Mutating an antibody against a bacterial multi-ubiquitin domain-containing protein

The target is a bacterial multi-ubiquitin domain-containing protein, or one domain of it: MEREKDQQHDDHGKENVTITIDDNPWTVHRGHHTVAELKTLAGVPLAYDLDRVIDGKFEPLPDDGGVTIKGGEIFISHVKDGSSS

The starting antibody Fv has heavy (HC) and light (LC) chains, each numbered sequentially: VH: DVQLQESGPSLVKPSQTLSLTCSVTGDSIRFREWSWIRKFPGNRLEYMGYVNFRKGAVYNPSLKSRISITRDTSKNQYYLDLNSVTTEDTATYYCANIRRDYWGQGTLVTVSA VL: DIVLTQSPATLSVTPGNSVSLSCRASQSVDNALHWYQQKSHESPRLLIKAAGKRMSGIPSRFSGSGSGTDFTLSINSVETEDFGMYFCQQHYGAIRTFGGGTKLEIK

All structures and binding effects here are computed predictions, not measurements.

Does HC Arg32Lys/HC Gly56Asn/LC Asn31Leu make the starting antibody, our first template, a better binder?

Prediction: No, a worse one. In CDR-H1, Arg32 forms a salt bridge with target Asp23, which lysine only grazes. LC Leu31 loses asparagine's faint contact with target Thr40 and Gly43, and HC position 56 has no steady contact either way. The pose shifts, so the cause is hard to isolate. The template stays.

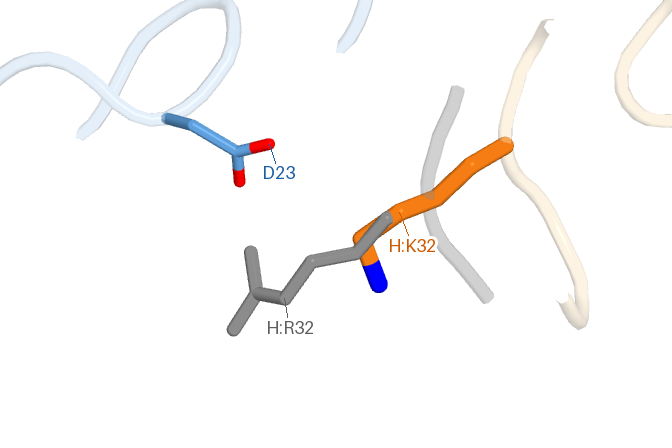
HC Arg32Lys beside target Asp23, with the old side chain gray, the new one orange and target residues blue. The close-ups each come from a single predicted structure, whose polar contacts are dashed; the text goes by what most predictions agree on, which may be fewer bonds.

Were the antibody to carry HC Arg99Leu/HC Arg100Phe, how would it fare?

Prediction: Likely far worse than the template. In CDR-H3, Arg99 pairs with target Asp22, packs against Ile76 and hydrogen-bonds to Asn24 and Ser77, while Arg100 rests on target Asp23. The variant cannot be placed confidently. Hydrophobic side chains probably suit this acidic loop poorly.

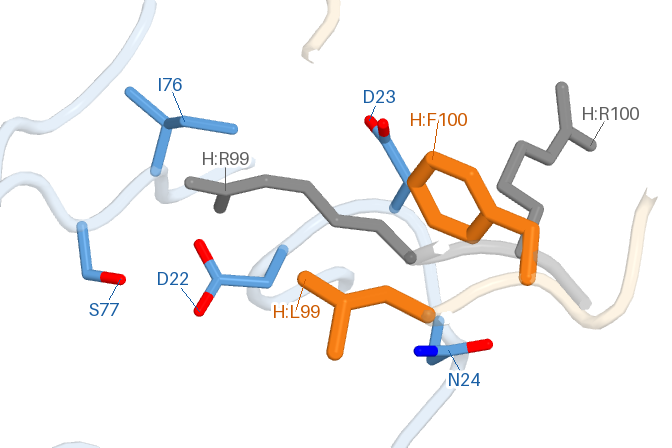
HC Arg99Leu/HC Arg100Phe laid onto the template's pose, with target Asp22, Asp23, Asn24, Ile76 and Ser77.

Might HC Arg32Tyr/HC Arg54Met bind the target more poorly?

Prediction: Yes, much poorer binding is expected. HC Arg32 pairs with target Asp23, and Arg54 in CDR-H2 pairs with target Asp51 and hydrogen-bonds to His78. Neither neutral replacement can form a salt bridge, which may be why no reliable pose emerges.

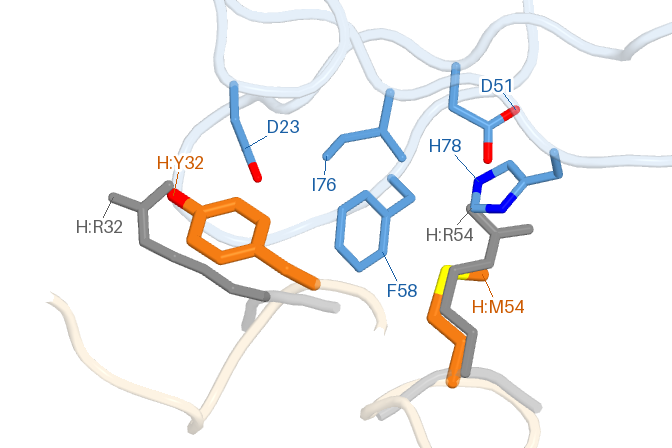
HC Arg32Tyr/HC Arg54Met with target Asp23, Asp51, Phe58, Ile76 and His78.

Does LC Lys49Val leave binding unchanged?

Prediction: No, binding goes down. This framework lysine only brushes target Asn24, Trp26 and Ala42, yet with valine the model finds no convincing pose. Such light contacts do not explain the loss, though lysine's reach or charge may matter.

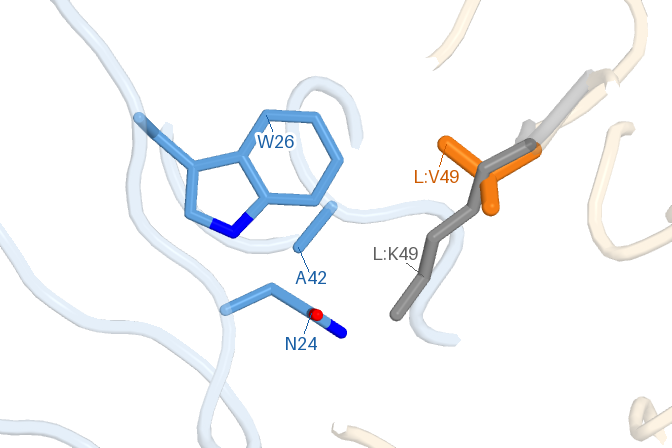
LC Lys49Val laid onto the template's pose, with target Asn24, Trp26 and Ala42.

In which direction does HC Phe53Tyr/LC Lys49Ile/LC Lys53Tyr move binding?

Prediction: Sharply downward. In the template, HC Phe53 lies against target Phe58, and LC Lys53 in CDR-L2 against target Trp26. The variant's placement is uncertain. Replacing LC Lys49 with another branched hydrophobic residue may contribute, but the three effects cannot be separated.

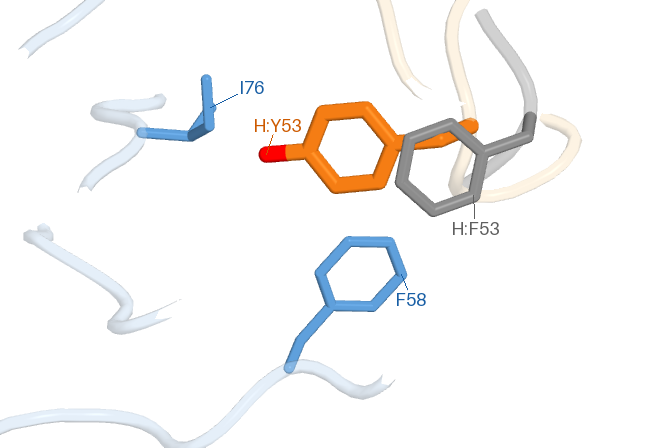
HC Phe53Tyr with target Phe58 and Ile76.

What is the binding consequence of LC His91Tyr?

Prediction: Enhanced binding. In CDR-L3, histidine packs against target Tyr48. Tyrosine hydrogen-bonds to the backbone of target Gly43, packs against Pro45 and makes a backbone hydrogen bond with Tyr48. Its longer, hydroxyl-tipped side chain seems well suited to a loop offering both a proline ring and exposed backbone. The pose shifts, bringing HC Phe31 onto target Gly56 and taking LC Ala32 off target Pro45. This design becomes the template.

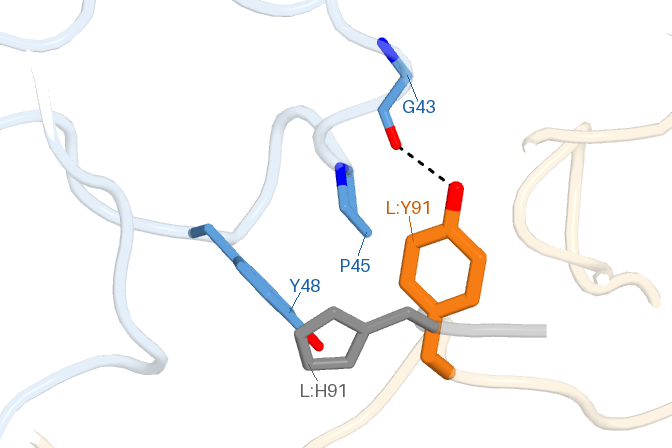
LC His91Tyr with target Gly43, Pro45 and Tyr48.

Does HC Arg32Lys/LC Lys53Arg make the template a better binder?

Prediction: Yes, it does. HC Lys32 still packs against target Asp23, though without the salt bridge in this model. LC Arg53 keeps the hydrogen bond that lysine now makes to the backbone of target Leu41. Elsewhere, HC Arg100 gains a hydrogen bond to target Asn24, while HC Arg54 loses its bond to target His78. These mixed changes do not clearly explain the gain. Both mutations join the template, although HC Arg32Lys was earlier part of a less favored design.

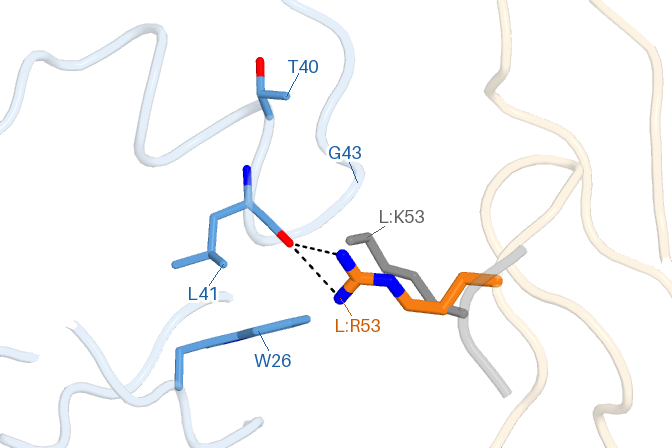
LC Lys53Arg with target Trp26, Thr40, Leu41 and Gly43.

How would the antibody fare with HC Lys55Arg/LC Asp30Glu/LC Asn31Leu?

Prediction: Likely better than the template. In CDR-H2, Lys55 pairs with target Asp49 and Asp81 and packs against His78. Arginine gives up Asp49, keeps the rest and also packs against Asp81, perhaps helped by its broad, flat tip. In CDR-L1, Glu30 just reaches target Pro45 and Leu46, while Leu31 makes no steady contact. LC Tyr92 gains packing on target Pro45. No single mutation can take the credit, and all three enter the template.

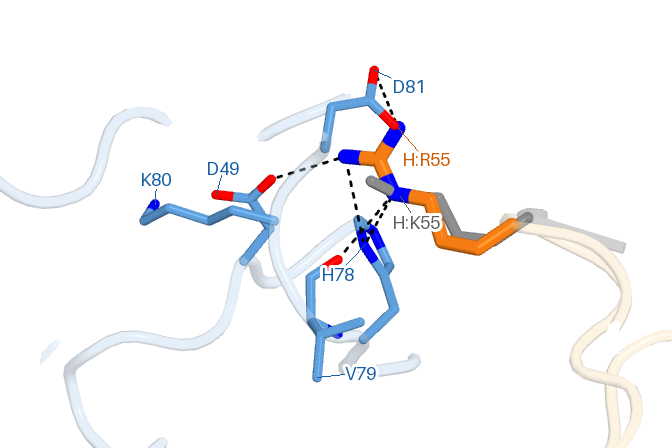
HC Lys55Arg with target Asp49, His78, Val79, Lys80 and Asp81.

Might HC Arg55Gly bind the target more poorly?

Prediction: Yes, poorer binding is expected. With no side chain, glycine loses the salt bridge to target Asp81 and the packing against His78. HC Phe53 settles against target Phe58, Ile76 and His78, but apparently cannot compensate. The template keeps Arg55.

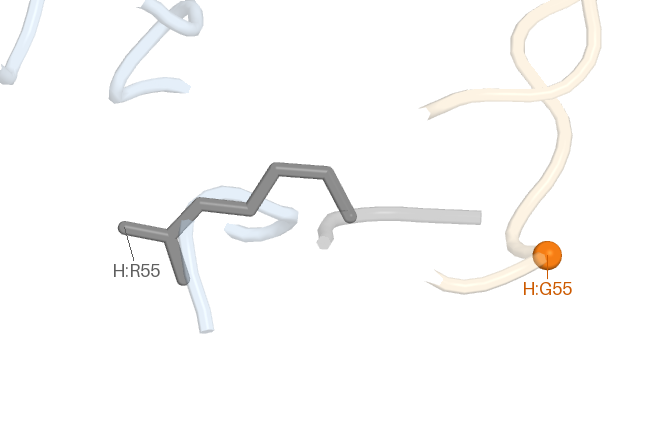
HC Arg55Gly, with the old binder laid onto the new pose and no target residue close enough to draw.

Does HC Arg55Ser/HC Arg99Asn/HC Arg100Thr leave binding unchanged?

Prediction: No, binding goes down. HC Ser55 loses steady contact with the target. HC Asn99 keeps its packing on target Asp22 and its backbone hydrogen bond to Asn24, but lacks the salt bridge and the bonds to Ser77. HC Thr100 touches target Asp23 without arginine's hydrogen bonds. Short polar residues seem to preserve only part of what the arginines do.

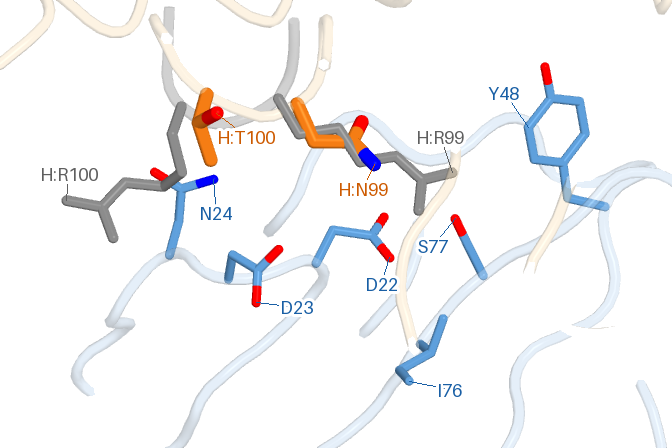
HC Arg99Asn/HC Arg100Thr with target Asp22, Asp23, Asn24, Tyr48, Ile76 and Ser77.

Which way does binding move with HC Phe53Met/HC Arg54Gly?

Prediction: Steeply downward. HC position 53 only grazes target Phe58 with either side chain. HC Arg54, however, packs against target Asp51, Phe58 and His78 and pairs with Asp51, whereas glycine keeps just a trace of contact with Phe58. That is the likelier cause, even though HC Arg55 takes over the salt bridge.

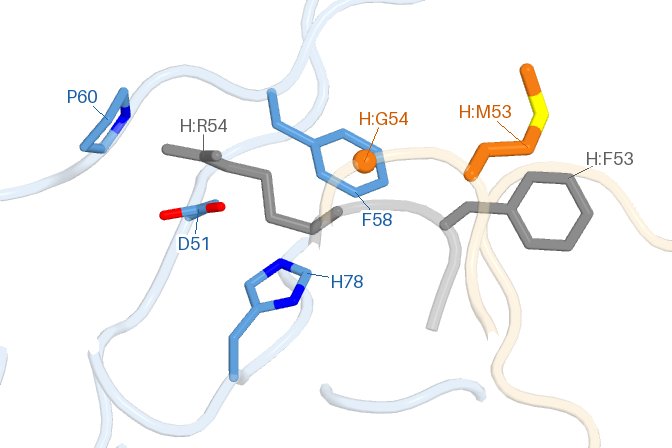
HC Phe53Met/HC Arg54Gly with target Asp51, Phe58, Pro60 and His78.

What does HC Asn52His/HC Arg100Ser mean for binding?

Prediction: Greatly reduced binding. In CDR-H2, His52 makes firmer contact than asparagine, hydrogen-bonding to the backbone of target Ser77 and packing against His78. HC Ser100 hydrogen-bonds to target Asp23, but loses arginine's packing there and its bond to Asn24. Losing a positive charge beside the acidic loop may outweigh the new contacts, though neither mutation is tested alone.

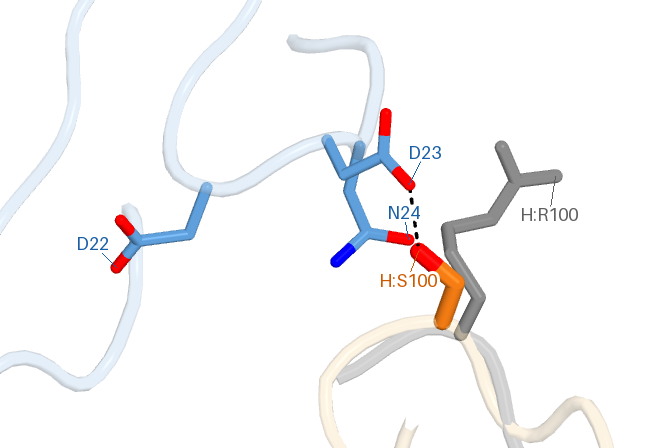
HC Arg100Ser with target Asp22, Asp23 and Asn24.

Does HC Tyr50Phe/HC Arg54Asp make the template a better binder?

Prediction: No, a far worse one. HC Phe50 loses tyrosine's slight touch on target Val79. HC Asp54 still packs against target Phe58, but loses Asp51 and His78 and brings a negative charge to a site that held a salt bridge. HC Arg55 again pairs with target Asp51 instead, apparently without making up the loss.

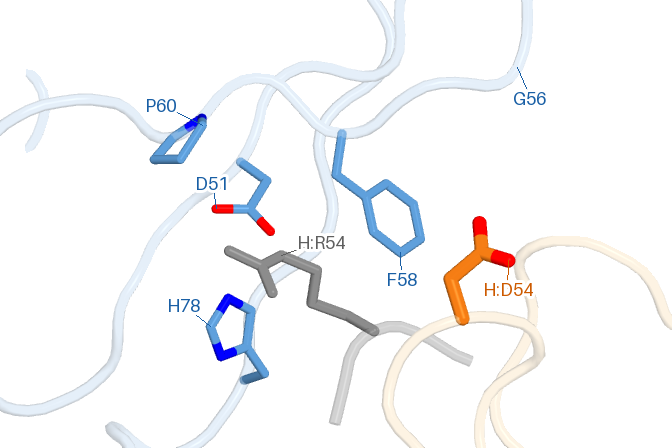
HC Arg54Asp with target Asp51, Gly56, Phe58, Pro60 and His78.

Were the antibody to carry HC Lys32Tyr/HC Arg99Phe, how would it fare?

Prediction: Likely far worse than the template. In the current template's model, HC Lys32 forms a salt bridge with target Asp23, as HC Arg99 does with target Asp22. With aromatic rings in their place, no dependable pose is found, plausibly because both aspartates lose a charged partner.

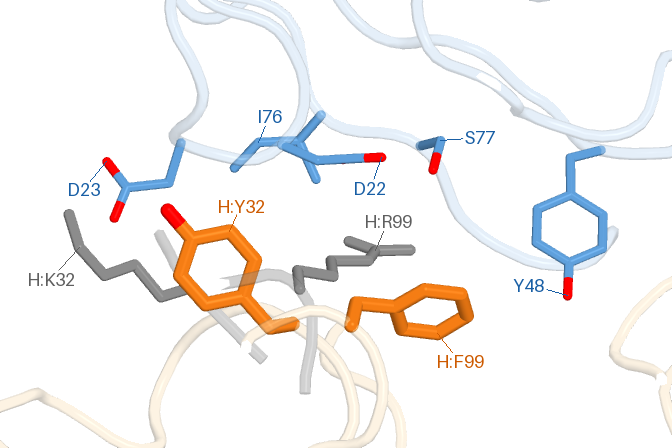
HC Lys32Tyr/HC Arg99Phe with target Asp22, Asp23, Tyr48, Ile76 and Ser77.

Might HC Arg99His bind the target more poorly?

Prediction: Yes, much poorer binding is expected. Histidine retains only the backbone hydrogen bond to target Asn24, losing the contacts with Asp22 and Ser77. It is shorter than arginine and mostly uncharged at neutral pH. This single mutation shows that the position matters in itself. The earlier design with HC Asn99 keeps its packing on target Asp22 and suffers less, so fit probably counts alongside charge.

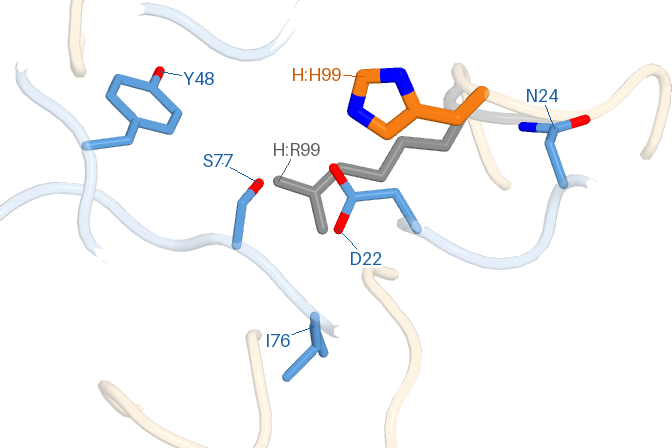
HC Arg99His with target Asp22, Asn24, Tyr48, Ile76 and Ser77.

Does HC Asn52Arg/LC Gly93Asn leave binding unchanged?

Prediction: No, binding falls steeply. HC Arg52 trades faint contacts with target Ile76, Ser77 and His78 for a salt bridge to Asp81. LC Asn93, like glycine, only skims target Tyr48 and Val79. Meanwhile, HC Lys32 loses its salt bridge to target Asp23, and HC Arg54 its packing on target His78. The new charge pair may come at the expense of the existing fit.

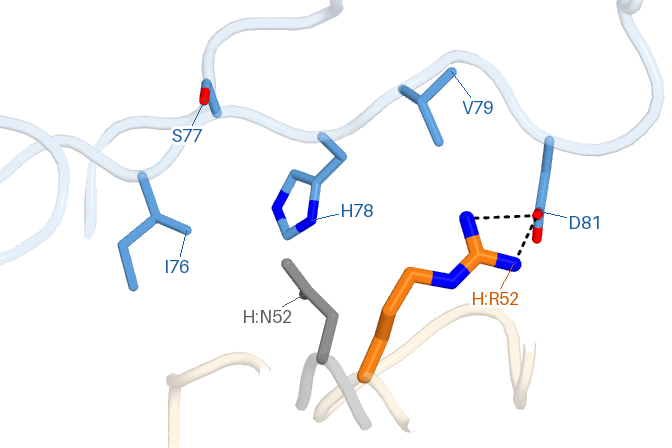
HC Asn52Arg with target Ile76, Ser77, His78, Val79 and Asp81.

In which direction does LC Ala32Gly/LC Arg53Gly/LC Ala94Phe move binding?

Prediction: Far downward. LC Gly53 loses arginine's hydrogen bonds to the backbone of target Thr40 and Leu41, at the end of a helix. LC Gly32 grazes target Pro45 and LC Phe94 packs against target Val79, as the alanines did. The lost bonds are the clearest change, though extra flexibility or the bulky ring could contribute.

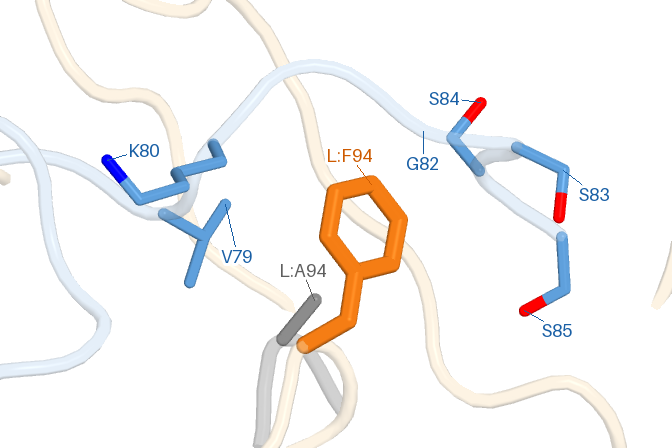
LC Ala94Phe with target Val79, Lys80, Gly82, Ser83, Ser84 and Ser85.

What is the binding consequence of HC Arg54Thr/LC Tyr91Phe/LC Arg96Ser?

Prediction: Greatly reduced binding. HC Thr54 cannot form arginine's salt bridge with target Asp51, and LC Phe91 lacks the hydroxyl that presumably bonds to target Gly43. LC Arg96 has only marginal contact with target Tyr48 to lose. The variant has no trustworthy pose, so the effects cannot be told apart.

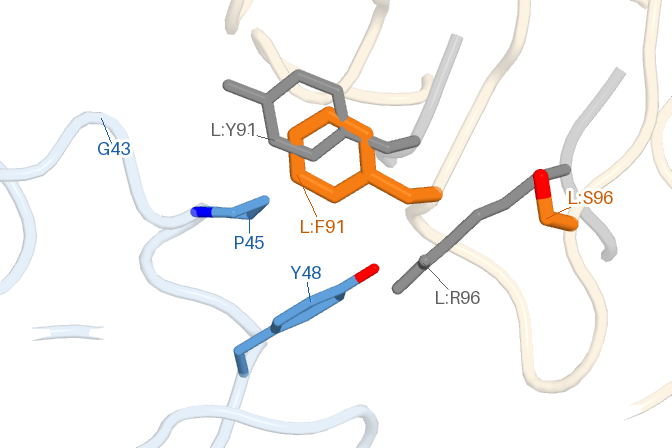
LC Tyr91Phe/LC Arg96Ser with target Gly43, Pro45 and Tyr48.

The best design overall carries HC Arg32Lys/HC Lys55Arg/LC Asp30Glu/LC Asn31Leu/LC Lys53Arg/LC His91Tyr. It has a confidently modelled interface and is predicted to bind far better than the start: VH: DVQLQESGPSLVKPSQTLSLTCSVTGDSIRFKEWSWIRKFPGNRLEYMGYVNFRRGAVYNPSLKSRISITRDTSKNQYYLDLNSVTTEDTATYYCANIRRDYWGQGTLVTVSA VL: DIVLTQSPATLSVTPGNSVSLSCRASQSVELALHWYQQKSHESPRLLIKAAGRRMSGIPSRFSGSGSGTDFTLSINSVETEDFGMYFCQQYYGAIRTFGGGTKLEIK

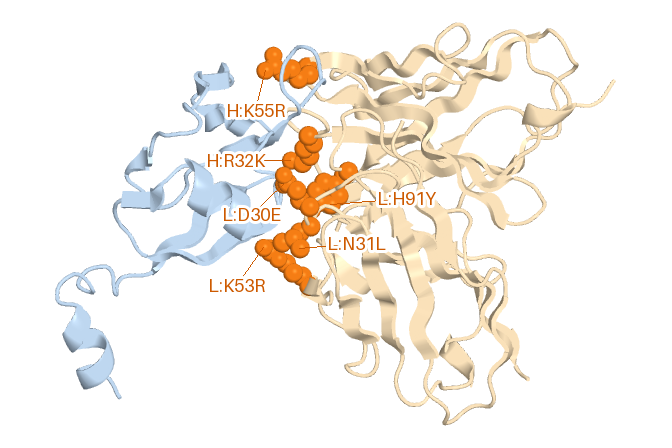
The whole final complex, with the target pale blue, the binder pale orange and side chains that differ from the start as orange spheres.

For this target, the predictions favor long, positively charged side chains facing its aspartates: HC Arg99 at target Asp22, HC Lys32 and Arg100 at target Asp23, HC Arg54 at target Asp51 and HC Arg55 at target Asp81. Single mutations support HC Arg55 and Arg99, while the others are inferred from combinations. The arginines seem to supply packing and hydrogen bonds as well as charge.

On the light chain, the predictions favor hydrogen-bond donors that reach the target's backbone: Tyr91 at target Gly43, the only gain traced to one mutation, and Arg53 at target Thr40 and Leu41. They also favor keeping LC Lys49. Nonpolar packing completes the modelled interface, with HC Phe31 on target Val53, Gly56 and Phe58, LC Tyr91 and Tyr92 on target Pro45, and LC Ala94 on target Val79.

The predictions disfavor small, hydrophobic, aromatic or acidic replacements for the basic residues. Nor is more positive charge automatically better: both designs that enlarge HC Asn52, one of them to arginine, are predicted to bind far worse, though each carries a second mutation.